Engineer: The target is the putative esterase PM0788 from Pasteurella multocida: MIWKKKYTLEQMNLLSQNTAISHLAIQFSAQGENWLEATMPVDQRTIQPMGFLHGGLSVALAETIGSMAGFCCITENQFVLGLEINANHLRPVKQGIVTARATPIHLGTRTQVWQIEIKDQQDQLCCLSRLTLSVGNHE

The starting nanobody, numbered sequentially like the target, is: EVQLVESGGGLVQPGGSLTLSCAASGFTFRPYDMAWYRQAPGKKRELVAYILRNGRTAYMKSVKGRFTISRDNAKNSVYLQMNSLRAEDTAVYYCAAHHPYTGEEYWGQGTLVTVSS

Backbone model:
């Protein structure tokens, strides 16, 4: 089990209020021993001008879930900051809900690397992302 | 012995105000996040307001702007100021402590708030 912080999904979602997370209606939806999931709607809040899920909003979802997962893997005297994110947009999504799952690639003392898979309601991979977080210490 | 003791509940008219207090003892208070939950008859318990050990707060949508959670680490206490009360706010209110690293959780016995005309 990789989690050092014991937040429930309800607490994660409450802590996301009045942020970009809640404005995009992103919700943390499931957690396992080494993975975290969140959902985001595909609707007027998240589509691009042609009516498909905006690729940048897929990245926003990936950054969100990877950062929360990374935050739950550090101690009280540490913080995480986004360093780099990349994404491959593999399938358009027109409506419904996408689900992101973050899994750890590397949980180091100075860096973390997360893989995020975003899938549509037919369980088809729509976006593959990798997030690098910097781990710092409060001093 | 760990204790969370709520007080300040009672009967109030719609539009009125109440302040709930929760006094903690028997554990080191400062490292815990604190919360107020409520449970109306026949309904599931719901998280009303949360205050992190660093003071950051969050509220359920229906109470935001009306309720204020605060903490006083010197007195080992957490408070819920409830303004503009509505009939749907009627519930037993519970104080809770949550340790974000150990998962340790403590609960009070609850205090009844009734909002009726």
């Amino acid at each position: 089990m990789i989690w050092k912080k014991k937040y429930t999904l309800e607490q994660m979602n409450l802590l996301s209020q009045n942020t970009a997370i809640s404005h995009l209606a992103i919700q943390f939806s499931a957690q396992g021993e080494n993975w975290l999931e969140a959902t985001m709607p595909v609707d007027q809040r998240t589509i691009q001008p042609m009516g498909f899920l905006h690729g940048g909003l897929s990245v926003a979802l990936a950054e969100t879930i990877g950062s929360m997962a990374g935050f739950c893997c550090i101690t009280e005297n540490q913080f995480v900051l986004g360093l780099e994110i990349n994404a491959n947009h593999l399938r358009p999504v027109k409506q419904g809900i996408v689900t992101a799952r973050a899994t750890p690639i590397h949980l180091g003392t100075r860096t973390q690397v997360w893989q995020i898979e975003i899938k549509d309601q037919q369980d088809q991979l729509c976006c593959l992302s990798r997030l690098t977080l910097s781990v710092g210490n409060h001093e | 012995e760990v204790q969370l003791v709520e007080s300040g509940g009672g009967l109030v008219q719609p539009g009125g105000s109440l302040t709930l207090s929760c006094a903690a003892s028997g554990f080191t208070f400062r490292p815990y996040d604190m919360a107020w939950y409520r449970q109306a008859p026949g309904k599931k318990r719901e998280l009303v307001a949360y205050i992190l050990r660093n003071g950051r707060t969050a509220y359920m949508k229906s109470v935001k702007g009306r309720f204020t959670i605060s903490r006083d680490n010197a007195k080992n206490s957490v408070y819920l100021q409830m303004n503009s009360l509505r009939a749907e706010d009627t519930a037993v209110y519970y104080c809770a402590a949550h340790h974000p690293y150990t998962g340790e959780e403590y609960w009070g016995q609850g205090t009844l708030v009734t909002v009726s005309s």

Analyst: The structures and binding effects are all computed rather than measured, and may be mistaken.

Engineer: What's the binding verdict on Y101→S with T102→H, in the binder's CDR3?

Analyst: Unfavorable: weaker predicted binding. Y101 rests against target K4, K5, T75 and E76 and hydrogen-bonds to the E76 backbone, while T102 grazes target K6. The variant cannot be placed reliably, so its contacts offer no explanation. The start remains the incumbent.

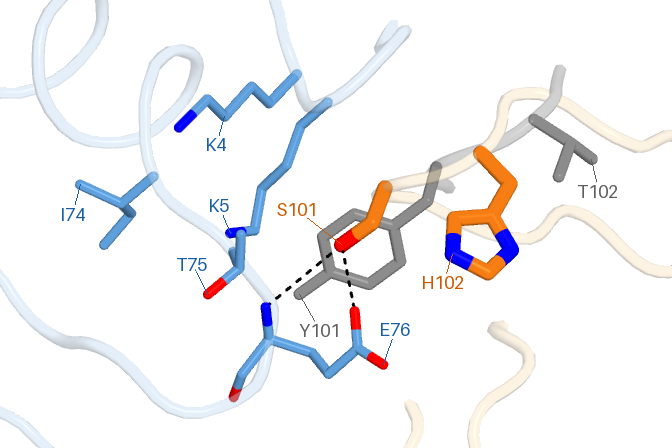
Y101→S and T102→H with target K4, K5, T75 and E76, showing old side chains in gray, new ones in orange and target residues in blue. The close-ups each come from a single predicted structure, whose polar contacts are dashed; the discussion ignores those that don't recur across predictions.

Engineer: Where does Y59→H with T102→Q stand relative to the incumbent?

Analyst: Level in predicted binding, so neither is kept. Y59 in CDR2 hydrogen-bonds to target Q17 through its backbone, which histidine could also do, and T102 has little contact to lose. That might explain the tolerance, but the new pose is uncertain.

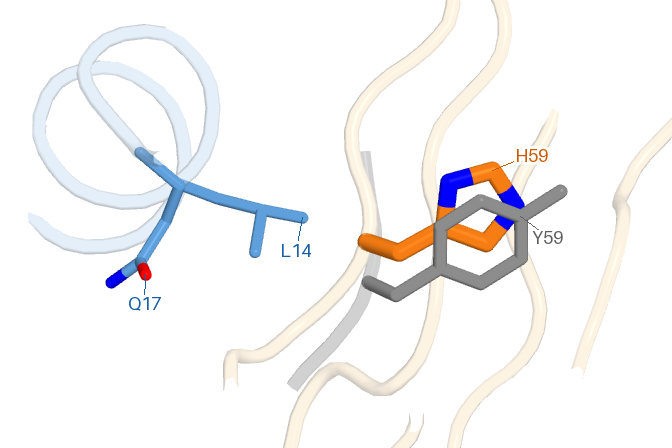
Y59→H with target L14 and Q17.

Engineer: Is D33→M with A58→L something I'd regret ordering?

Analyst: Probably; predicted binding gets worse. D33 in CDR1 hydrogen-bonds to target Y7, and A58 in CDR2 sits against target L14. Methionine gives up the carboxylate and leucine needs more room. Either could hurt, though there is no dependable pose to show how.

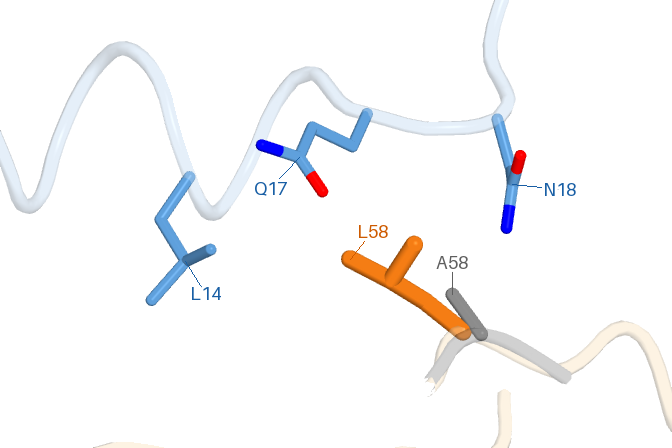
A58→L with target L14, Q17 and N18, the old binder overlaid on the new pose.

Engineer: What does P100→D with G103→D do to binding?

Analyst: It is predicted to weaken it. Binder P100 shares a backbone-to-backbone hydrogen bond with target K6, which G103 just brushes. Replacing rigid proline and flexible glycine may reshape CDR3, but the variant's placement is unresolved.

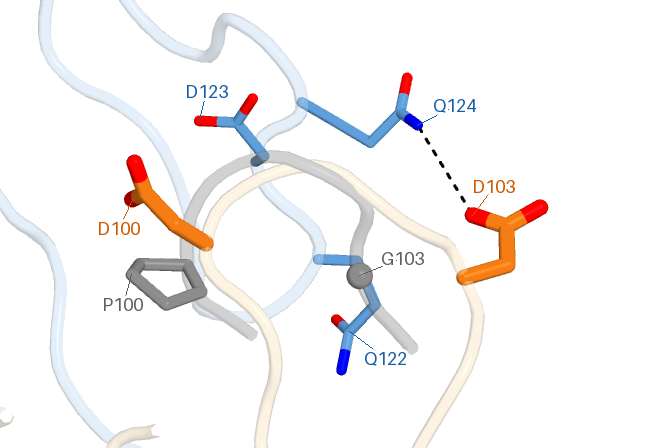
P100→D and G103→D with target Q122, D123 and Q124, the old binder overlaid on the new pose.

Engineer: What's the verdict on H98→Q with Y101→D?

Analyst: Unfavorable: weaker modelled binding. In CDR3, H98 hydrogen-bonds to the backbone of target K6, and Y101 to that of target E76. Aspartate at 101 might be repelled by E76, but without a trustworthy pose that is conjecture.

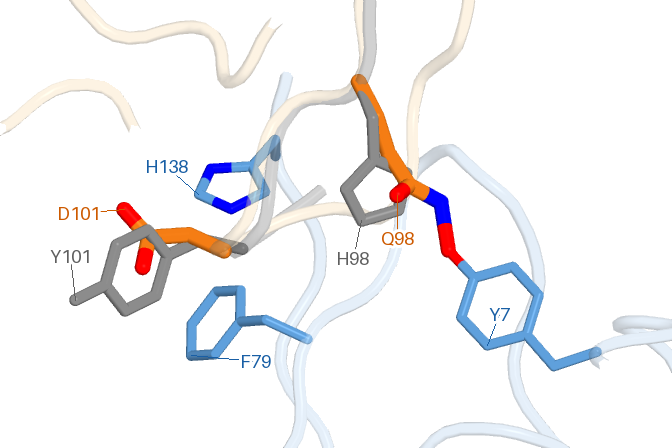
H98→Q and Y101→D with target Y7, F79 and H138, the old binder overlaid on the new pose.

Engineer: Where does L52→M with Y101→S stand?

Analyst: Far ahead in predicted binding, and it becomes the incumbent. M52 in CDR2 keeps leucine's contact with target L15. S101 gives up tyrosine's broad contacts and only skims target K4 and K6, while binder H98 gains contact with target Q11. Flexible methionine may fit better, or a smaller residue may let CDR3 settle. Y101→S also appears in the losing first step, so its partner matters.

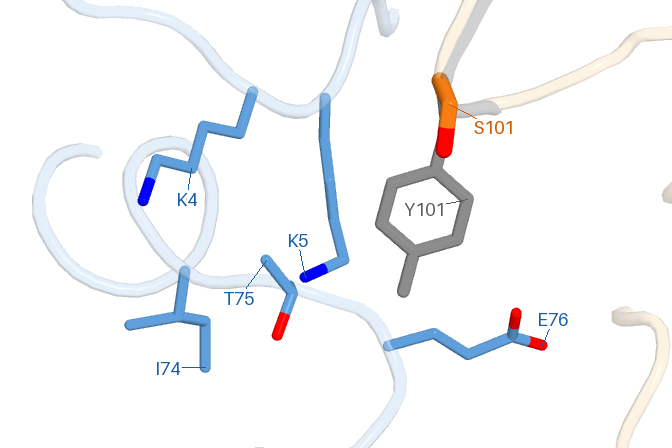
Y101→S with target K4, K5, T75 and E76.

Engineer: Would I regret ordering H98→Y with G103→D?

Analyst: Probably; computed binding gets worse. Y98 keeps the hydrogen bond to the target's K6 backbone and lies against K6 and Q11, but loses the hydrogen bond that H98 makes to Q11 in the incumbent. D103 presses against target K6, binder P100 meets target K5, and S101 bonds to the target's K4 backbone. These added contacts leave the decline unexplained.

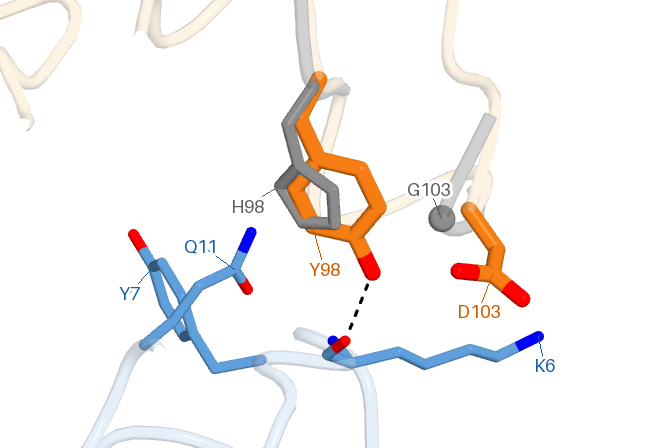
H98→Y and G103→D with target K6, Y7 and Q11.

Engineer: What does Y59→F with T102→E do?

Analyst: It weakens predicted binding. Before and after, binder position 59 only grazes target L14, Q17 and N18, as 102 does target K6. Framework K64 even gains a hydrogen bond to target N18. The contacts don't reveal why removing a hydroxyl and adding an acid should hurt.

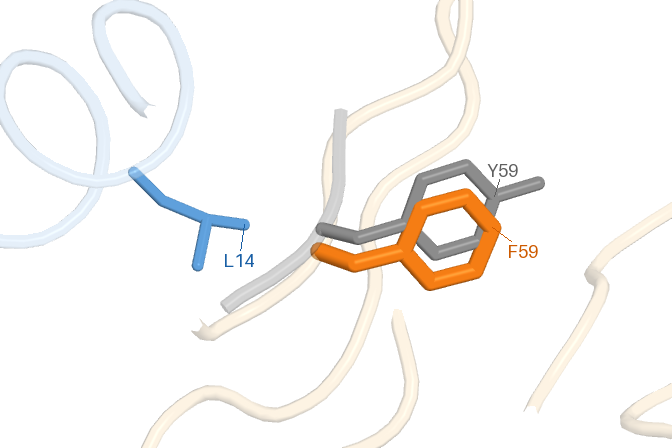
Y59→F with target L14.

Engineer: What's the verdict on R53→S with H98→Y?

Analyst: Indifferent: no real change is predicted, and the incumbent stays. Serine removes CDR2's salt bridge to target E76. Y98 again trades the hydrogen bond to target Q11 for contact with K6, and binder Y59 gains a backbone hydrogen bond to target N18. Gains and losses may cancel, or the salt bridge may be worth little.

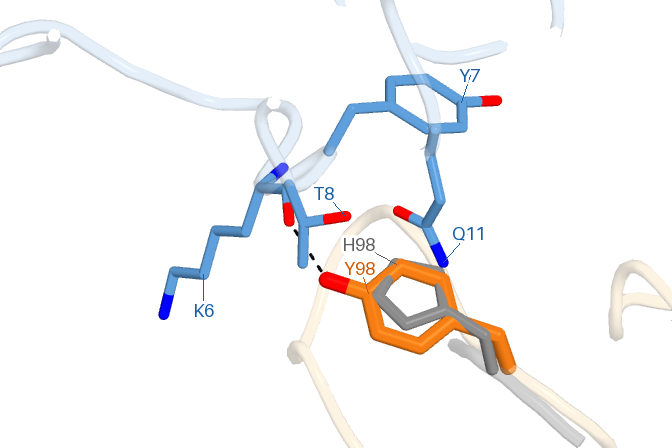
H98→Y with target K6, Y7, T8 and Q11.

Engineer: Where does H98→Y with G103→A stand?

Analyst: Slightly ahead in the predictions, so both carry forward. Y98 repeats its contacts, Y59 again bonds to target N18, and alanine's methyl settles against target K6, which glycine hardly reaches. This differs from the seventh step only at 103, so alanine is favored over aspartate there. Perhaps it makes contact without the cost of stripping water from a charge.

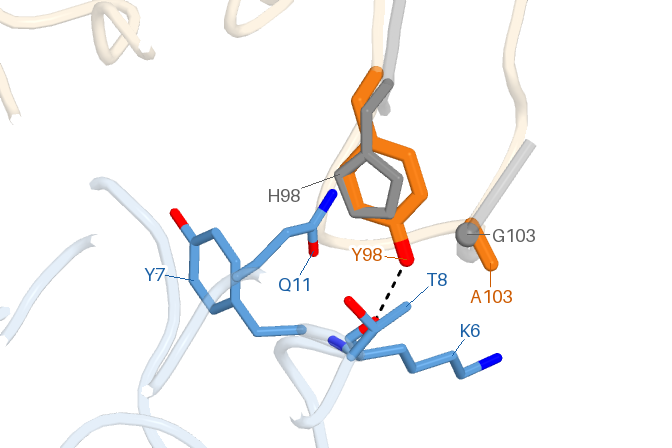
H98→Y and G103→A with target K6, Y7, T8 and Q11.

Engineer: Would I regret D33→Y with A58→I?

Analyst: Probably; predicted binding gets far worse. In the incumbent, D33 hydrogen-bonds to target Y7 and A58 nestles against target L14 and L15. Both substitutions add bulk, as in the third step, and again no reliable pose emerges. Crowding is plausible, but neither position is tested alone.

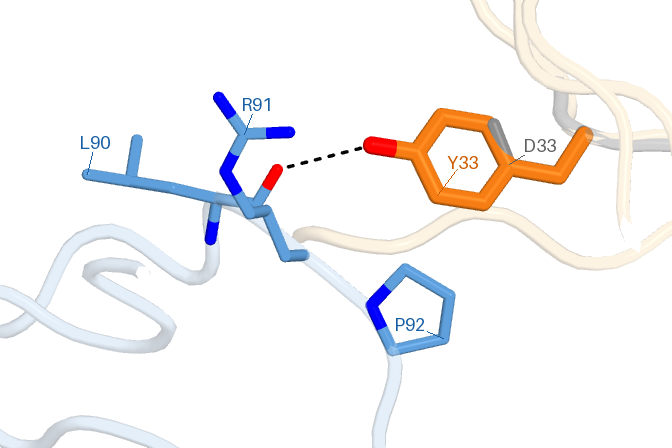
D33→Y with target L90, R91 and P92, the old binder overlaid on the new pose.

Engineer: What does D33→E with R56→Y do?

Analyst: It slightly strengthens predicted binding, giving a new incumbent. The longer E33 keeps the hydrogen bond to target Y7 and also leans against that residue, though it approaches the like charge of target E76, and binder Y50 loses contact with Y7. In CDR2, R56 has no steady partner, whereas Y56 lies against target L15 and hydrogen-bonds to its backbone. The costs may offset much of the gain.

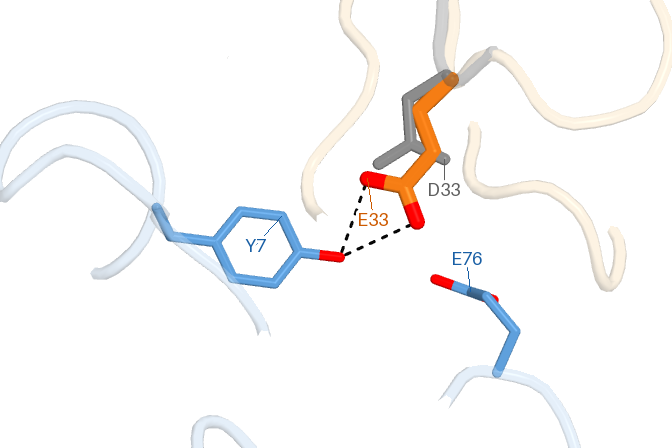
D33→E with target Y7 and E76.

Engineer: What's the verdict on M52→Y with P100→D?

Analyst: Unfavorable: far weaker predicted binding. M52 touches target L15 and F71. Tyrosine keeps L15, exchanges F71 for Y7, and hydrogen-bonds to the target backbone at Q11 and L15. Meanwhile binder Y56 loses its hydrogen bond to L15 and A58 its contact there, suggesting that the ring displaces its neighbors. D100 retains proline's contacts with target K6 and Y7 but may loosen the loop, so either substitution could be responsible.

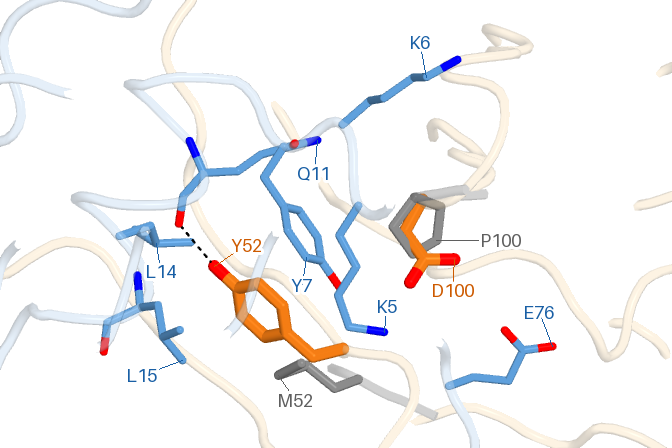
M52→Y and P100→D with target K6, Y7, Q11 and L15.

Engineer: Where does E33→D with R53→S stand?

Analyst: Level in modelled binding, so the incumbent stays. D33 keeps the hydrogen bond to target Y7 and withdraws from target E76, while binder Y50 takes over the packing against Y7. S53 hydrogen-bonds to E76, which R53 now scarcely reaches. It looks like an even exchange.

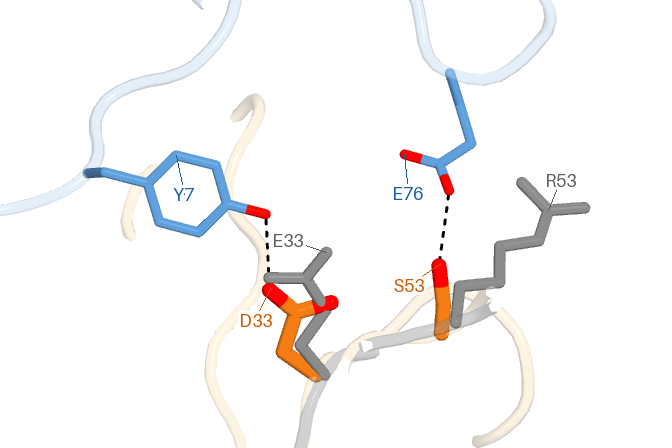
E33→D and R53→S with target Y7 and E76.

Engineer: Would I regret Y56→Q with Y98→H?

Analyst: Probably; binding is expected to worsen. Q56 loses tyrosine's hold on target L15, binder M52 also leaves L15, and Y50 leaves target L14. H98 keeps the bond to the target's K6 backbone and rests against Y7 and Q11. Binder R53 regains its salt bridge to target E76, but the thinner hydrophobic contact may outweigh it.

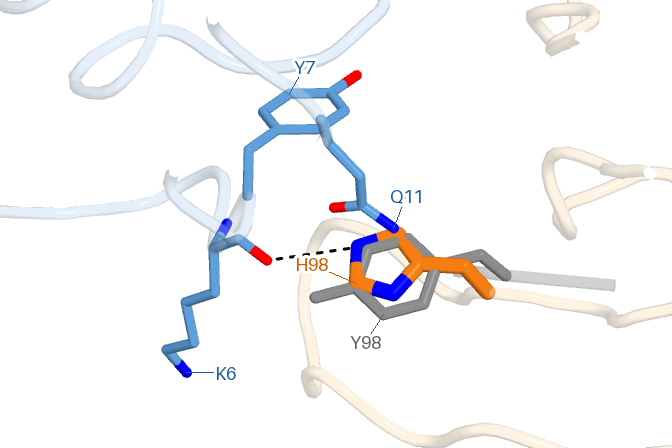
Y98→H with target K6, Y7 and Q11.

Engineer: Which design is best overall?

Analyst: The one carrying D33→E, L52→M, R56→Y, H98→Y, Y101→S and G103→A. It is predicted to bind far better than the start, with a confidently modelled interface: EVQLVESGGGLVQPGGSLTLSCAASGFTFRPYEMAWYRQAPGKKRELVAYIMRNGYTAYMKSVKGRFTISRDNAKNSVYLQMNSLRAEDTAVYYCAAYHPSTAEEYWGQGTLVTVSS

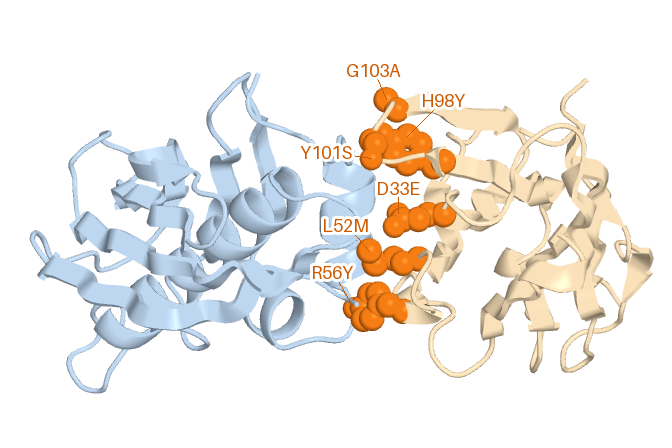
The whole final complex, with the target pale blue, the binder pale orange and side chains that differ from the start as orange spheres.

Engineer: What does this target want from a binder?

Analyst: The predictions favor hydrophobic cover over the target's helical L14 and L15, supplied by binder L47, Y50, M52, Y56 and A58. That suggests a flexible nonpolar side chain at 52, which also reaches target F71, a hydrogen-bonding aromatic at 56, and something small at 58.

Around target K6 and Y7, they favor a hydrogen-bonding acid at binder position 33, tyrosine at 98 together with alanine at 103, and proline at 100. Serine suffices at 101 alongside M52, and a salt bridge from 53 appears optional.

They disfavor enlarging 33 and 58 together, and tyrosine at 52 paired with aspartate at 100. Every variant adding an acid at 100 through 103 also has weaker predicted binding, despite the nearby target lysines. Because the substitutions come in pairs, most of these preferences for individual positions remain inferences.